Substitutions in a minibinder against MsrA

The target was peptide methionine sulfoxide reductase MsrA.

Target sequence: MEKATFAAGCFWGVEEAFYDEPGVIATRVGYTGGTLENPTYQQVCSGTTGHAEAVEVTFEPARISYEQLLKIFWQSHDPTQLDRQGPDVGSQYRSAIFYHTDEQRVLAEASREALDLSGRYQRSVVTEVAPAATFWQAEEYHQKYHKKNGGGCGF

Starting binder sequence: SDPNSPGGRERARERERESKRRLVELLEEFNEYAVKVTALPNVDLDRVTRVLGRSLDIFERGAKILPGNERFDRVFEHFKRVRERFLERVRRQ

The predicted pose of the binder on its target:
């Protein structure tokens, strides 16, 4: 089992992109990349904690590779939006990859540069690549929100 | 099965070799994009310069996790030549 951590806007939708993928064993949503300890959802929403809304993915590398998880990540959002994702404005909604190993770092950074160089976007890819830090699990009602609430998109 | 058994250790070595092979293949793919983009007549010179600069750092980190890997070494040397040719183009502007 290995872990991968991704941020790509509102973590409800980001978690949904991963939790039914074959080889993904578990997901949880939370806050990471900032400095405030034991943050609440409201504190993170202030935009002052440095935390991103993120998903921690536990996976079996023999069944799904980190490269395949990166593909899902890149397909799930617009990585050219600085400190926002669509209508969600604030550094907590930034595109970011939090790597757990040196191999993950190289793979994440190389995939970002390949995407940037590909010409797919008019603007540069701005995804942050940073070492994994403490992952603060979000409040229970945030976990698998769409699965529990029948796809609350648009609310 | 026991990961420290002879069979378990061989399976672990095989997974590591495959992981490193995939990493080198991704870097080869990156070089293919870089060759195409750096040859375009109307490319954004500042953007490509920044990508190639960050990519040099990425290749240097790759060298630390792939010591003595001949395929990786060839890919890295190819990258350096692509970057050097592009920077010469930038200096002419």
């Amino acid at each position: 089992m290995e872990k991968a951590t991704f941020a790509a806007g509102c973590f409800w939708g980001v978690e949904e992109a991963f939790y039914d993928e074959p080889g993904v064993i578990a997901t949880r949503v939370g806050y990471t990349g900032g400095t405030l300890e034991n943050p609440t959802y409201q504190q993170v929403c202030s935009g002052t904690t440095g935390h991103a809304e993120a998903v921690e993915v536990t996976f079996e590398p023999a069944r799904i590779s980190y490269e395949q998880l990166l593909k899902i990540f890149w397909q799930s959002h617009d990585p050219t939006q600085l400190d926002r994702q669509g209508p969600d404005v604030g550094s907590q909604y930034r595109s970011a990859i939090f790597y757990h190993t040196d191999e993950q770092r190289v793979l994440a950074e190389a995939s970002r540069e390949a995407l940037d160089l590909s010409g797919r976007y008019q603007r540069s890819v701005v995804t942050e690549v940073a070492p994994a830090a403490t992952f603060w699990q979000a409040e229970e009602y945030h976990q698998k929100y769409h699965k529990k609430n029948g796809g609350g998109c648009g609310f | 099965s026991d990961p420290n058994s002879p069979g378990g250790r061989e399976r672990a070595r095989e997974r590591e070799r495959e992981s490193k092979r995939r990493l080198v293949e991704l870097l080869e793919e990156f070089n293919e994009y870089a060759v195409k983009v750096t040859a375009l007549p109307n490319v954004d010179l500042d953007r490509v310069t920044r990508v190639l600069g960050r990519s040099l750092d990425i290749f240097e980190r790759g060298a630390k996790i792939l010591p003595g890997n001949e395929r990786f070494d060839r890919v890295f040397e190819h990258f350096k030549r692509v970057r050097e040719r592009f920077l010469e183009r930038v200096r002419r502007q």

All structures and outcomes described here reflect a computational model's view of the interface and were not measured in a laboratory.

Under Val51Tyr+Gly62Asn, the binder's predicted affinity fell far below that of the starting design, which remained the parent (the best design so far). On the binder's second helix, Val51 had rested against target Glu113, Asp116 and Leu117, while Gly62 had grazed target Val106. The mutant could not be placed reliably on the target. Either larger side chain may have crowded the interface.

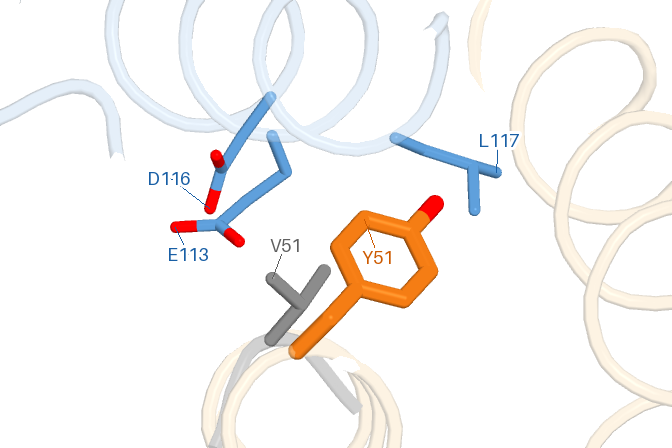
Val51Tyr, with the old side chain in gray, the new one in orange, and target Glu113, Asp116 and Leu117 in blue. The close-ups each come from a single predicted structure, whose polar contacts are dashed; the discussion ignores those that don't recur across predictions.

Next to the parent, the Gly62Ile+Ile65His mutant was predicted to bind worse. Binder Ile62 packed against target Val106, but where Ile65 had covered target Asp102, Glu103 and Val106, histidine only brushed Asp102. That loss may have outweighed both the added packing at position 62 and a new contact between binder Leu26 and target Ser111.

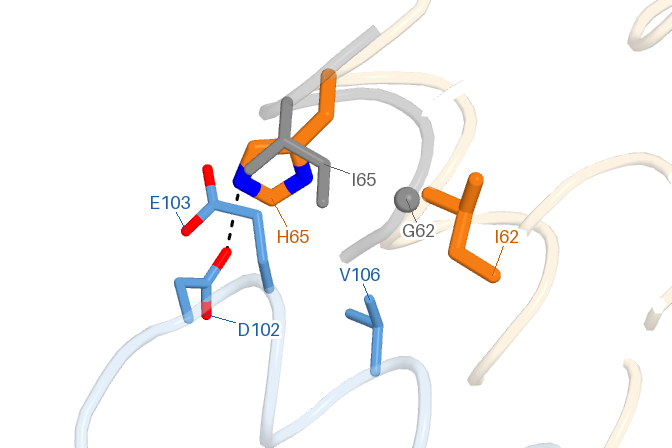
Gly62Ile+Ile65His with target Asp102, Glu103 and Val106.

Ile58Tyr+Arg61Leu was a large loss for computed binding. Binder Ile58 had lain against target Glu109 and Ala110, and binder Arg61 had formed a salt bridge with Glu109 while leaning on target Arg105. No dependable bound structure emerged, so an oversized ring at position 58 and the removal of the charge at 61 could not be separated as causes.

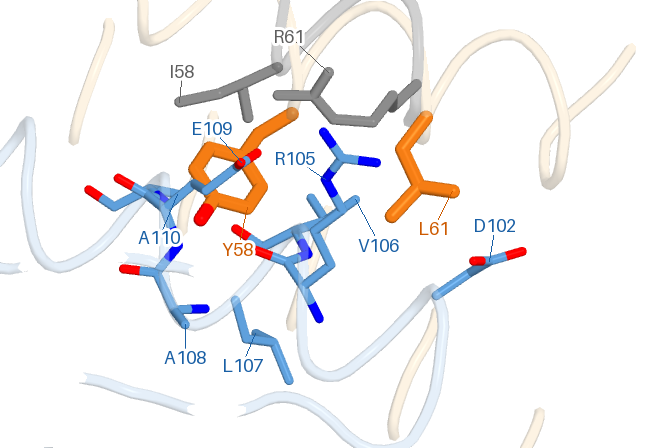
Ile58Tyr+Arg61Leu laid onto the parent's pose, with target residues including Arg105, Glu109 and Ala110.

Phe30Lys+Val48Trp was flagged in the prediction as probably much looser than the parent. Phe30, on the binder's first helix, had sat against target Glu113, Ala114 and Leu117, whereas binder Val48 had only just reached Leu117. The mutant's position on the target was uncertain. Burying a charge in place of the ring was a plausible cost, as was the bulk of tryptophan.

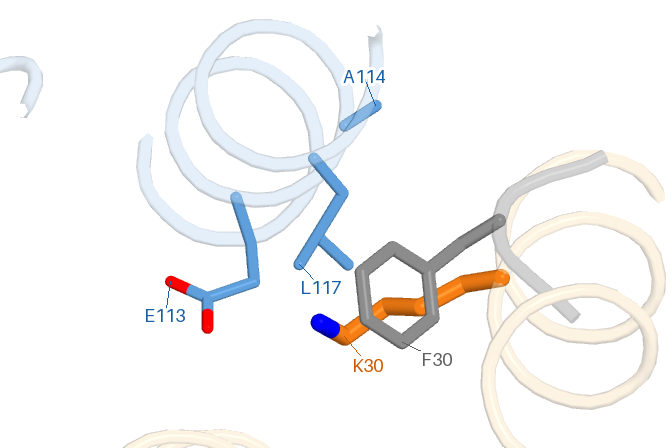
Phe30Lys with target Glu113, Ala114 and Leu117.

For the Tyr33Ala+Arg61Phe mutant, the predicted strength of binding grew greatly, and it became the parent. Binder Phe61 gave up the salt bridge to target Glu109 but packed against target Asp102, Arg105 and Val106, and no longer held a positive charge beside Arg105. Binder Ala33 kept only a trace of the tyrosine's contact with target Leu117, and binder Ile58 lost its packing against target Ala110. Broader nonpolar contact at 61 or reduced bulk at 33 may have helped, but neither substitution was tested alone.

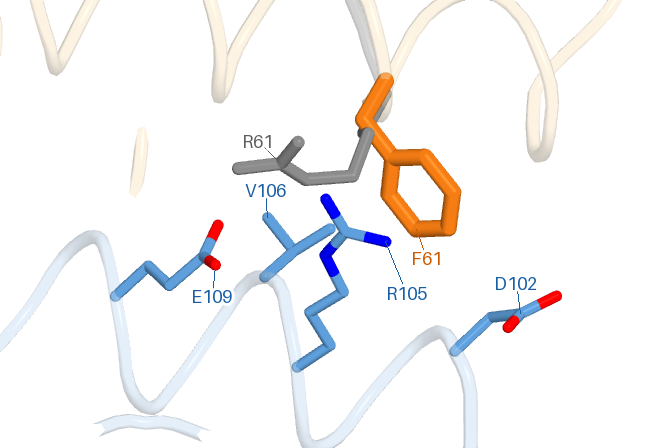
Arg61Phe with target Asp102, Arg105, Val106 and Glu109.

Val51Thr+Gln93Arg rendered the design far less potent in modelled binding, and no reliable complex was obtained. Binder Gln93, at the chain's end, had made no steady target contact. Threonine resembles valine in shape but would bring a hydroxyl to the site facing target Glu113, Asp116 and Leu117. The contacts did not establish which substitution was responsible.

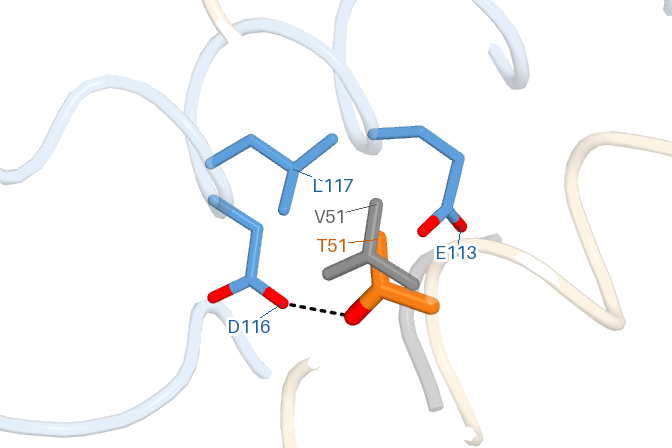
Val51Thr with target Glu113, Asp116 and Leu117.

Under Val51Thr+Phe61Arg, predicted affinity dropped sharply. Binder Thr51 packed only against target Leu117, and binder Arg47 lost its hydrogen bonds to the backbone of target Gln122 and Arg123. Binder Arg61 regained the salt bridge to target Glu109, but again lay near the like charge of target Arg105. The loosening around positions 47 and 51 may have added to any cost of removing the ring.

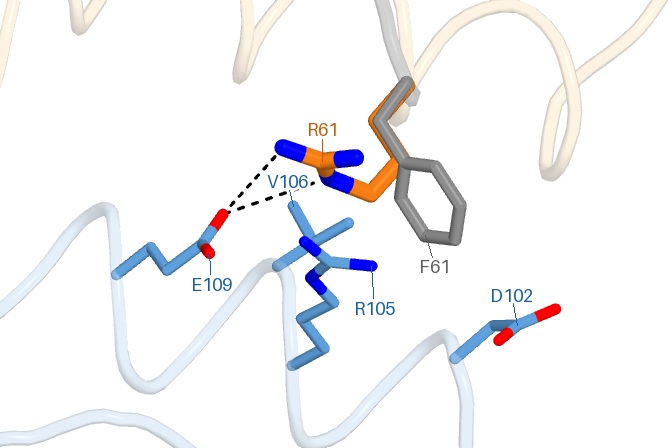
Phe61Arg with target Asp102, Arg105, Val106 and Glu109.

Compared with the parent, the Ile58Val+Gly62Ala mutant was predicted to bind better, and both substitutions were carried forward. Binder Val58 met target Ala110 as well as Glu109, where isoleucine had packed only against Glu109. The methyl group of binder Ala62 turned a marginal contact with target Val106 into packing. Small nonpolar groups may have let the helices fit more closely, and alanine also favors a helix more than glycine does.

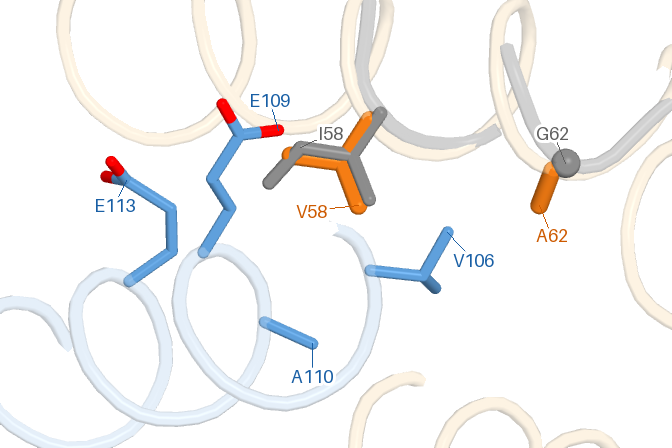
Ile58Val+Gly62Ala with target Val106, Glu109, Ala110 and Glu113.

Glu16His+Phe30Lys was a heavy loss for predicted binding. Binder Lys30 lay against target Ala110 and gave up the ring's contacts with target Glu113, Ala114 and Leu117. Binder His16 merely skimmed target Glu103, from a position that had lacked steady contact. Both mutants containing Lys30 fared much worse, suggesting that this site needed a nonpolar side chain.

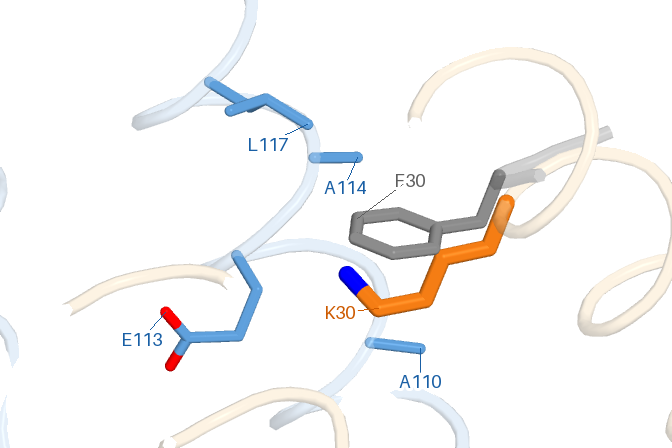
Phe30Lys with target Ala110, Glu113, Ala114 and Leu117.

Glu16Tyr+Lys20Gln was judged probably indistinguishable from the parent in computed affinity and was not kept. Binder position 16 had no lasting target contact before or after, and position 20 lost only a glancing contact with target Glu103. Both appeared peripheral to the interface.

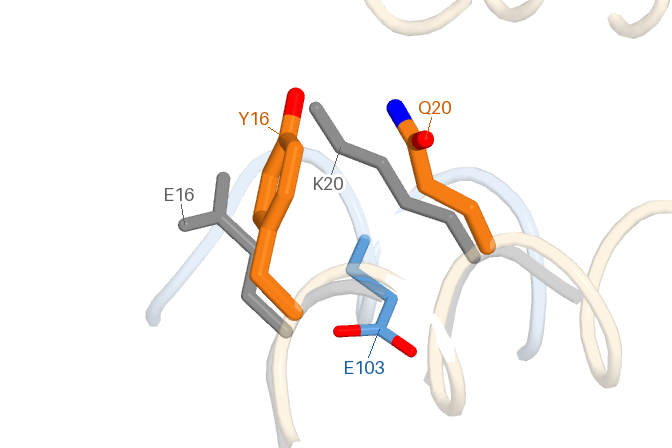
Glu16Tyr+Lys20Gln with target Glu103.

For the Lys20Arg+Val58Lys mutant, the expected strength of binding shrank greatly. Binder Arg20 lost the faint contact with target Glu103, while binder Lys58 still lay against target Glu109 and Ala110, so the contacts did not explain the size of the drop. One possibility was the cost of partly burying a charge over Ala110.

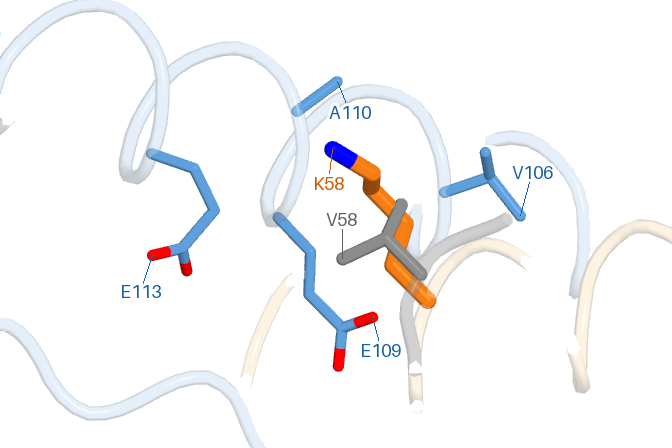
Val58Lys with target Val106, Glu109, Ala110 and Glu113.

Val51Ile+Phe61Arg left the design about as potent in predicted binding, and the parent was retained. Binder Ile51 kept target Asp116 and Leu117 but lost Glu113. Binder Arg61 traded packing against target Asp102 and Val106 for the salt bridge to target Glu109, while binder Ile65 picked up Val106. These exchanges may have roughly cancelled.

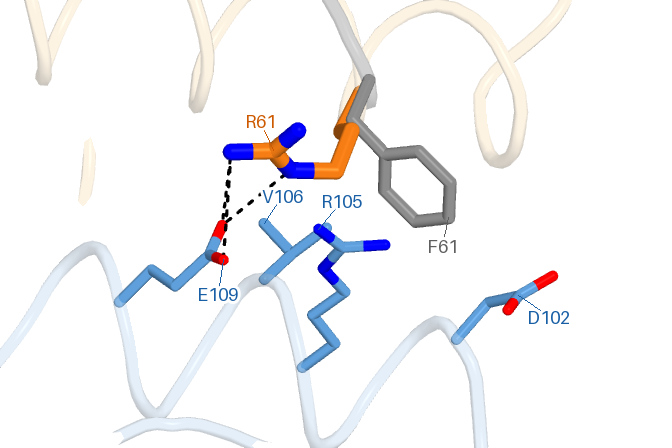
Phe61Arg with target Asp102, Arg105, Val106 and Glu109.

Under Ala34Val+Val51Thr, modelled affinity held steady, and neither substitution was adopted. Binder Val34 packed against target Leu117, which alanine had scarcely reached. Binder Thr51 kept target Glu113 and Leu117 and hydrogen-bonded to target Asp116, although binder Arg47 lost its bond to that residue's backbone. Threonine was thus tolerated in this background, perhaps because its hydroxyl found a partner or because Val34 compensated.

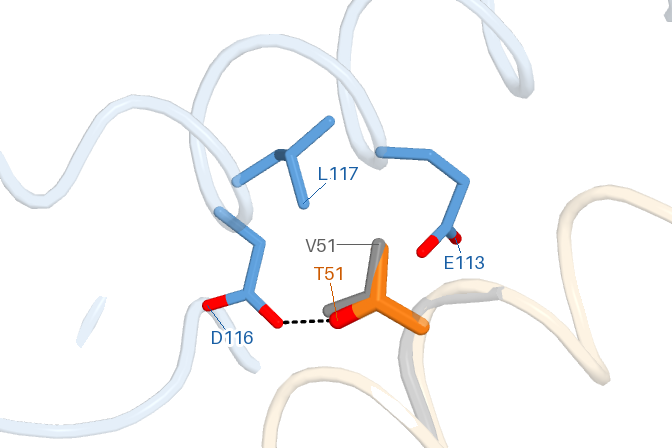
Val51Thr with target Glu113, Asp116 and Leu117.

Next to the parent, the Val58Met+Phe61Arg mutant was predicted to bind about equally well and did not replace it. Binder Met58 kept target Glu109 and Ala110 and extended to target Val106. Binder Arg61 again released target Asp102 and Val106 and paired with Glu109. Methionine may have covered some of the surface that the ring vacated.

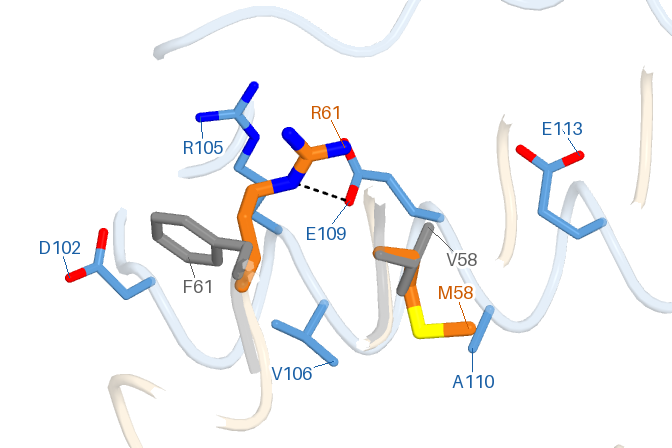
Val58Met+Phe61Arg with target residues including Arg105, Val106, Glu109 and Ala110.

Leu27Glu+Ala62Glu was a large loss for computed binding, and the mutant had no well-defined placement. Binder Leu27 had lightly touched target Val106 and Ala110, and binder Ala62 had sat against Val106. Carboxylates would probably be poorly suited to this nonpolar patch, which is flanked by acidic residues.

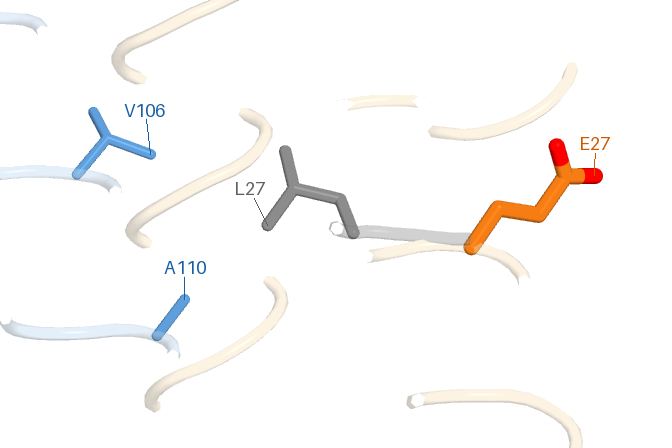
Leu27Glu laid onto the parent's pose, with target Val106 and Ala110.

Leu26Ala+Phe30Leu was flagged by the prediction as probably tighter than the parent and took its place. Binder Leu30 packed against target Ala110, Glu113 and Ala114, giving up Leu117, while position 26 remained marginal. Binder Ala33 now settled against target Ala114 and Leu117, and binder Arg47 against target Arg123. Binder Ser19 lost its hydrogen bond to target Glu103, and binder Val48 its packing against Leu117. Together, the smaller side chains may have let the first helix sit closer.

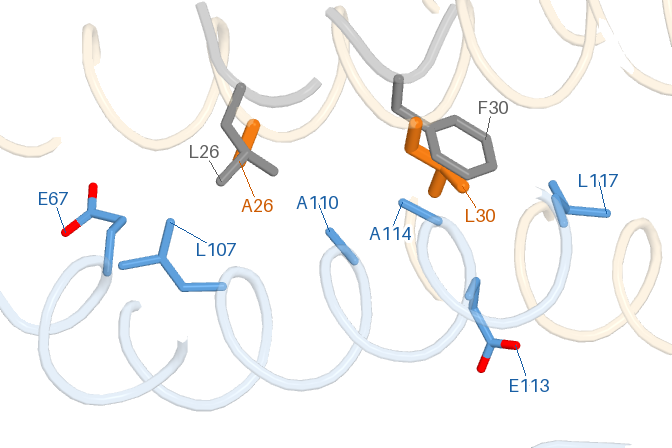
Leu26Ala+Phe30Leu with target Glu67, Leu107, Ala110, Glu113, Ala114 and Leu117.

For the Ala34Lys+Phe61Asn mutant, the predicted strength of binding fell steeply. Binder Asn61 only grazed target Arg105, Val106 and Glu109, in place of the ring's firm packing. Binder Lys34 gained packing against target Leu117, but binder Ala33 lost target Ala114 and Leu117, and binder Arg47 lost its hydrogen bond to the backbone of target Tyr121. Both ends of the interface may therefore have contributed.

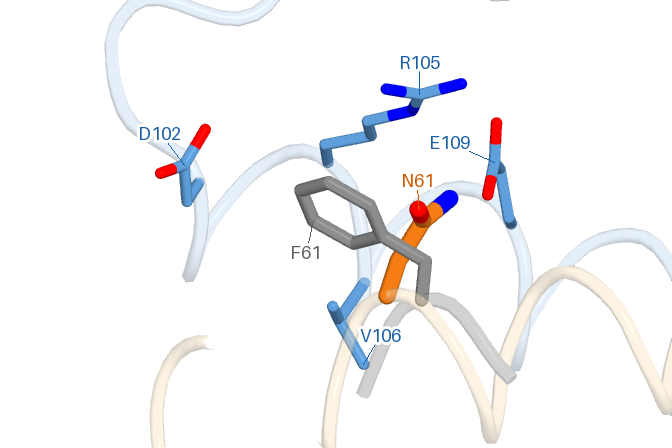
Phe61Asn with target Asp102, Arg105, Val106 and Glu109.

The best design overall carried Leu26Ala+Phe30Leu+Tyr33Ala+Ile58Val+Arg61Phe+Gly62Ala. It was predicted to bind far better than the starting design, and its interface was modelled with confidence.

Final binder sequence: SDPNSPGGRERARERERESKRRLVEALEELNEAAVKVTALPNVDLDRVTRVLGRSLDVFEFAAKILPGNERFDRVFEHFKRVRERFLERVRRQ

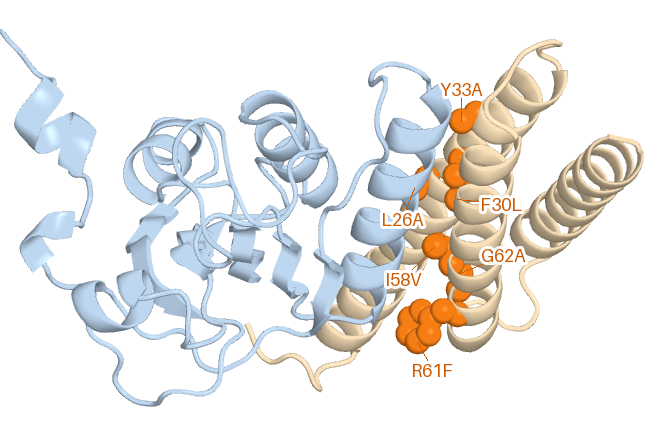
The final complex, with the target in pale blue, the binder in pale orange, and side chains that differ from the start as orange spheres.

Overall, the predictions favored a nonpolar face on two binder helices, laid along the target helix from Asp102 to Leu117. Binder Leu23, Leu27 and Ala62 gathered around target Val106, binder Leu30 and Val58 covered target Ala110, and binder Ala33, Val37, Val51 and Leu52 surrounded target Leu117. Binder Phe61 and Ile65 covered the end at target Asp102. Binder arginines supplied the salt bridges: Arg22 to target Glu67, Arg54 to target Glu113 and Asp116, and Arg47 to Asp116. Arg47 also hydrogen-bonded to the backbone of the target loop from Tyr121 to Arg123. These arginines were never varied, so their value was inferred from contacts alone.

With the caution that substitutions were always made in pairs, the predictions favored modest side chains on this binder face: alanine at 26, 33 and 62, leucine at 30, and valine at 51 and 58, with Ile51 and Met58 tolerated. Phenylalanine was favored at 61, although arginine kept pace in some combinations, and Thr51 depended on context. The changes to avoid were those found in mutants with weaker predicted binding, chiefly charges at 27, 30, 34, 58 or 62, large aromatic rings at 48, 51 or 58, and polar replacements that gave up packing, such as Asn61 and His65.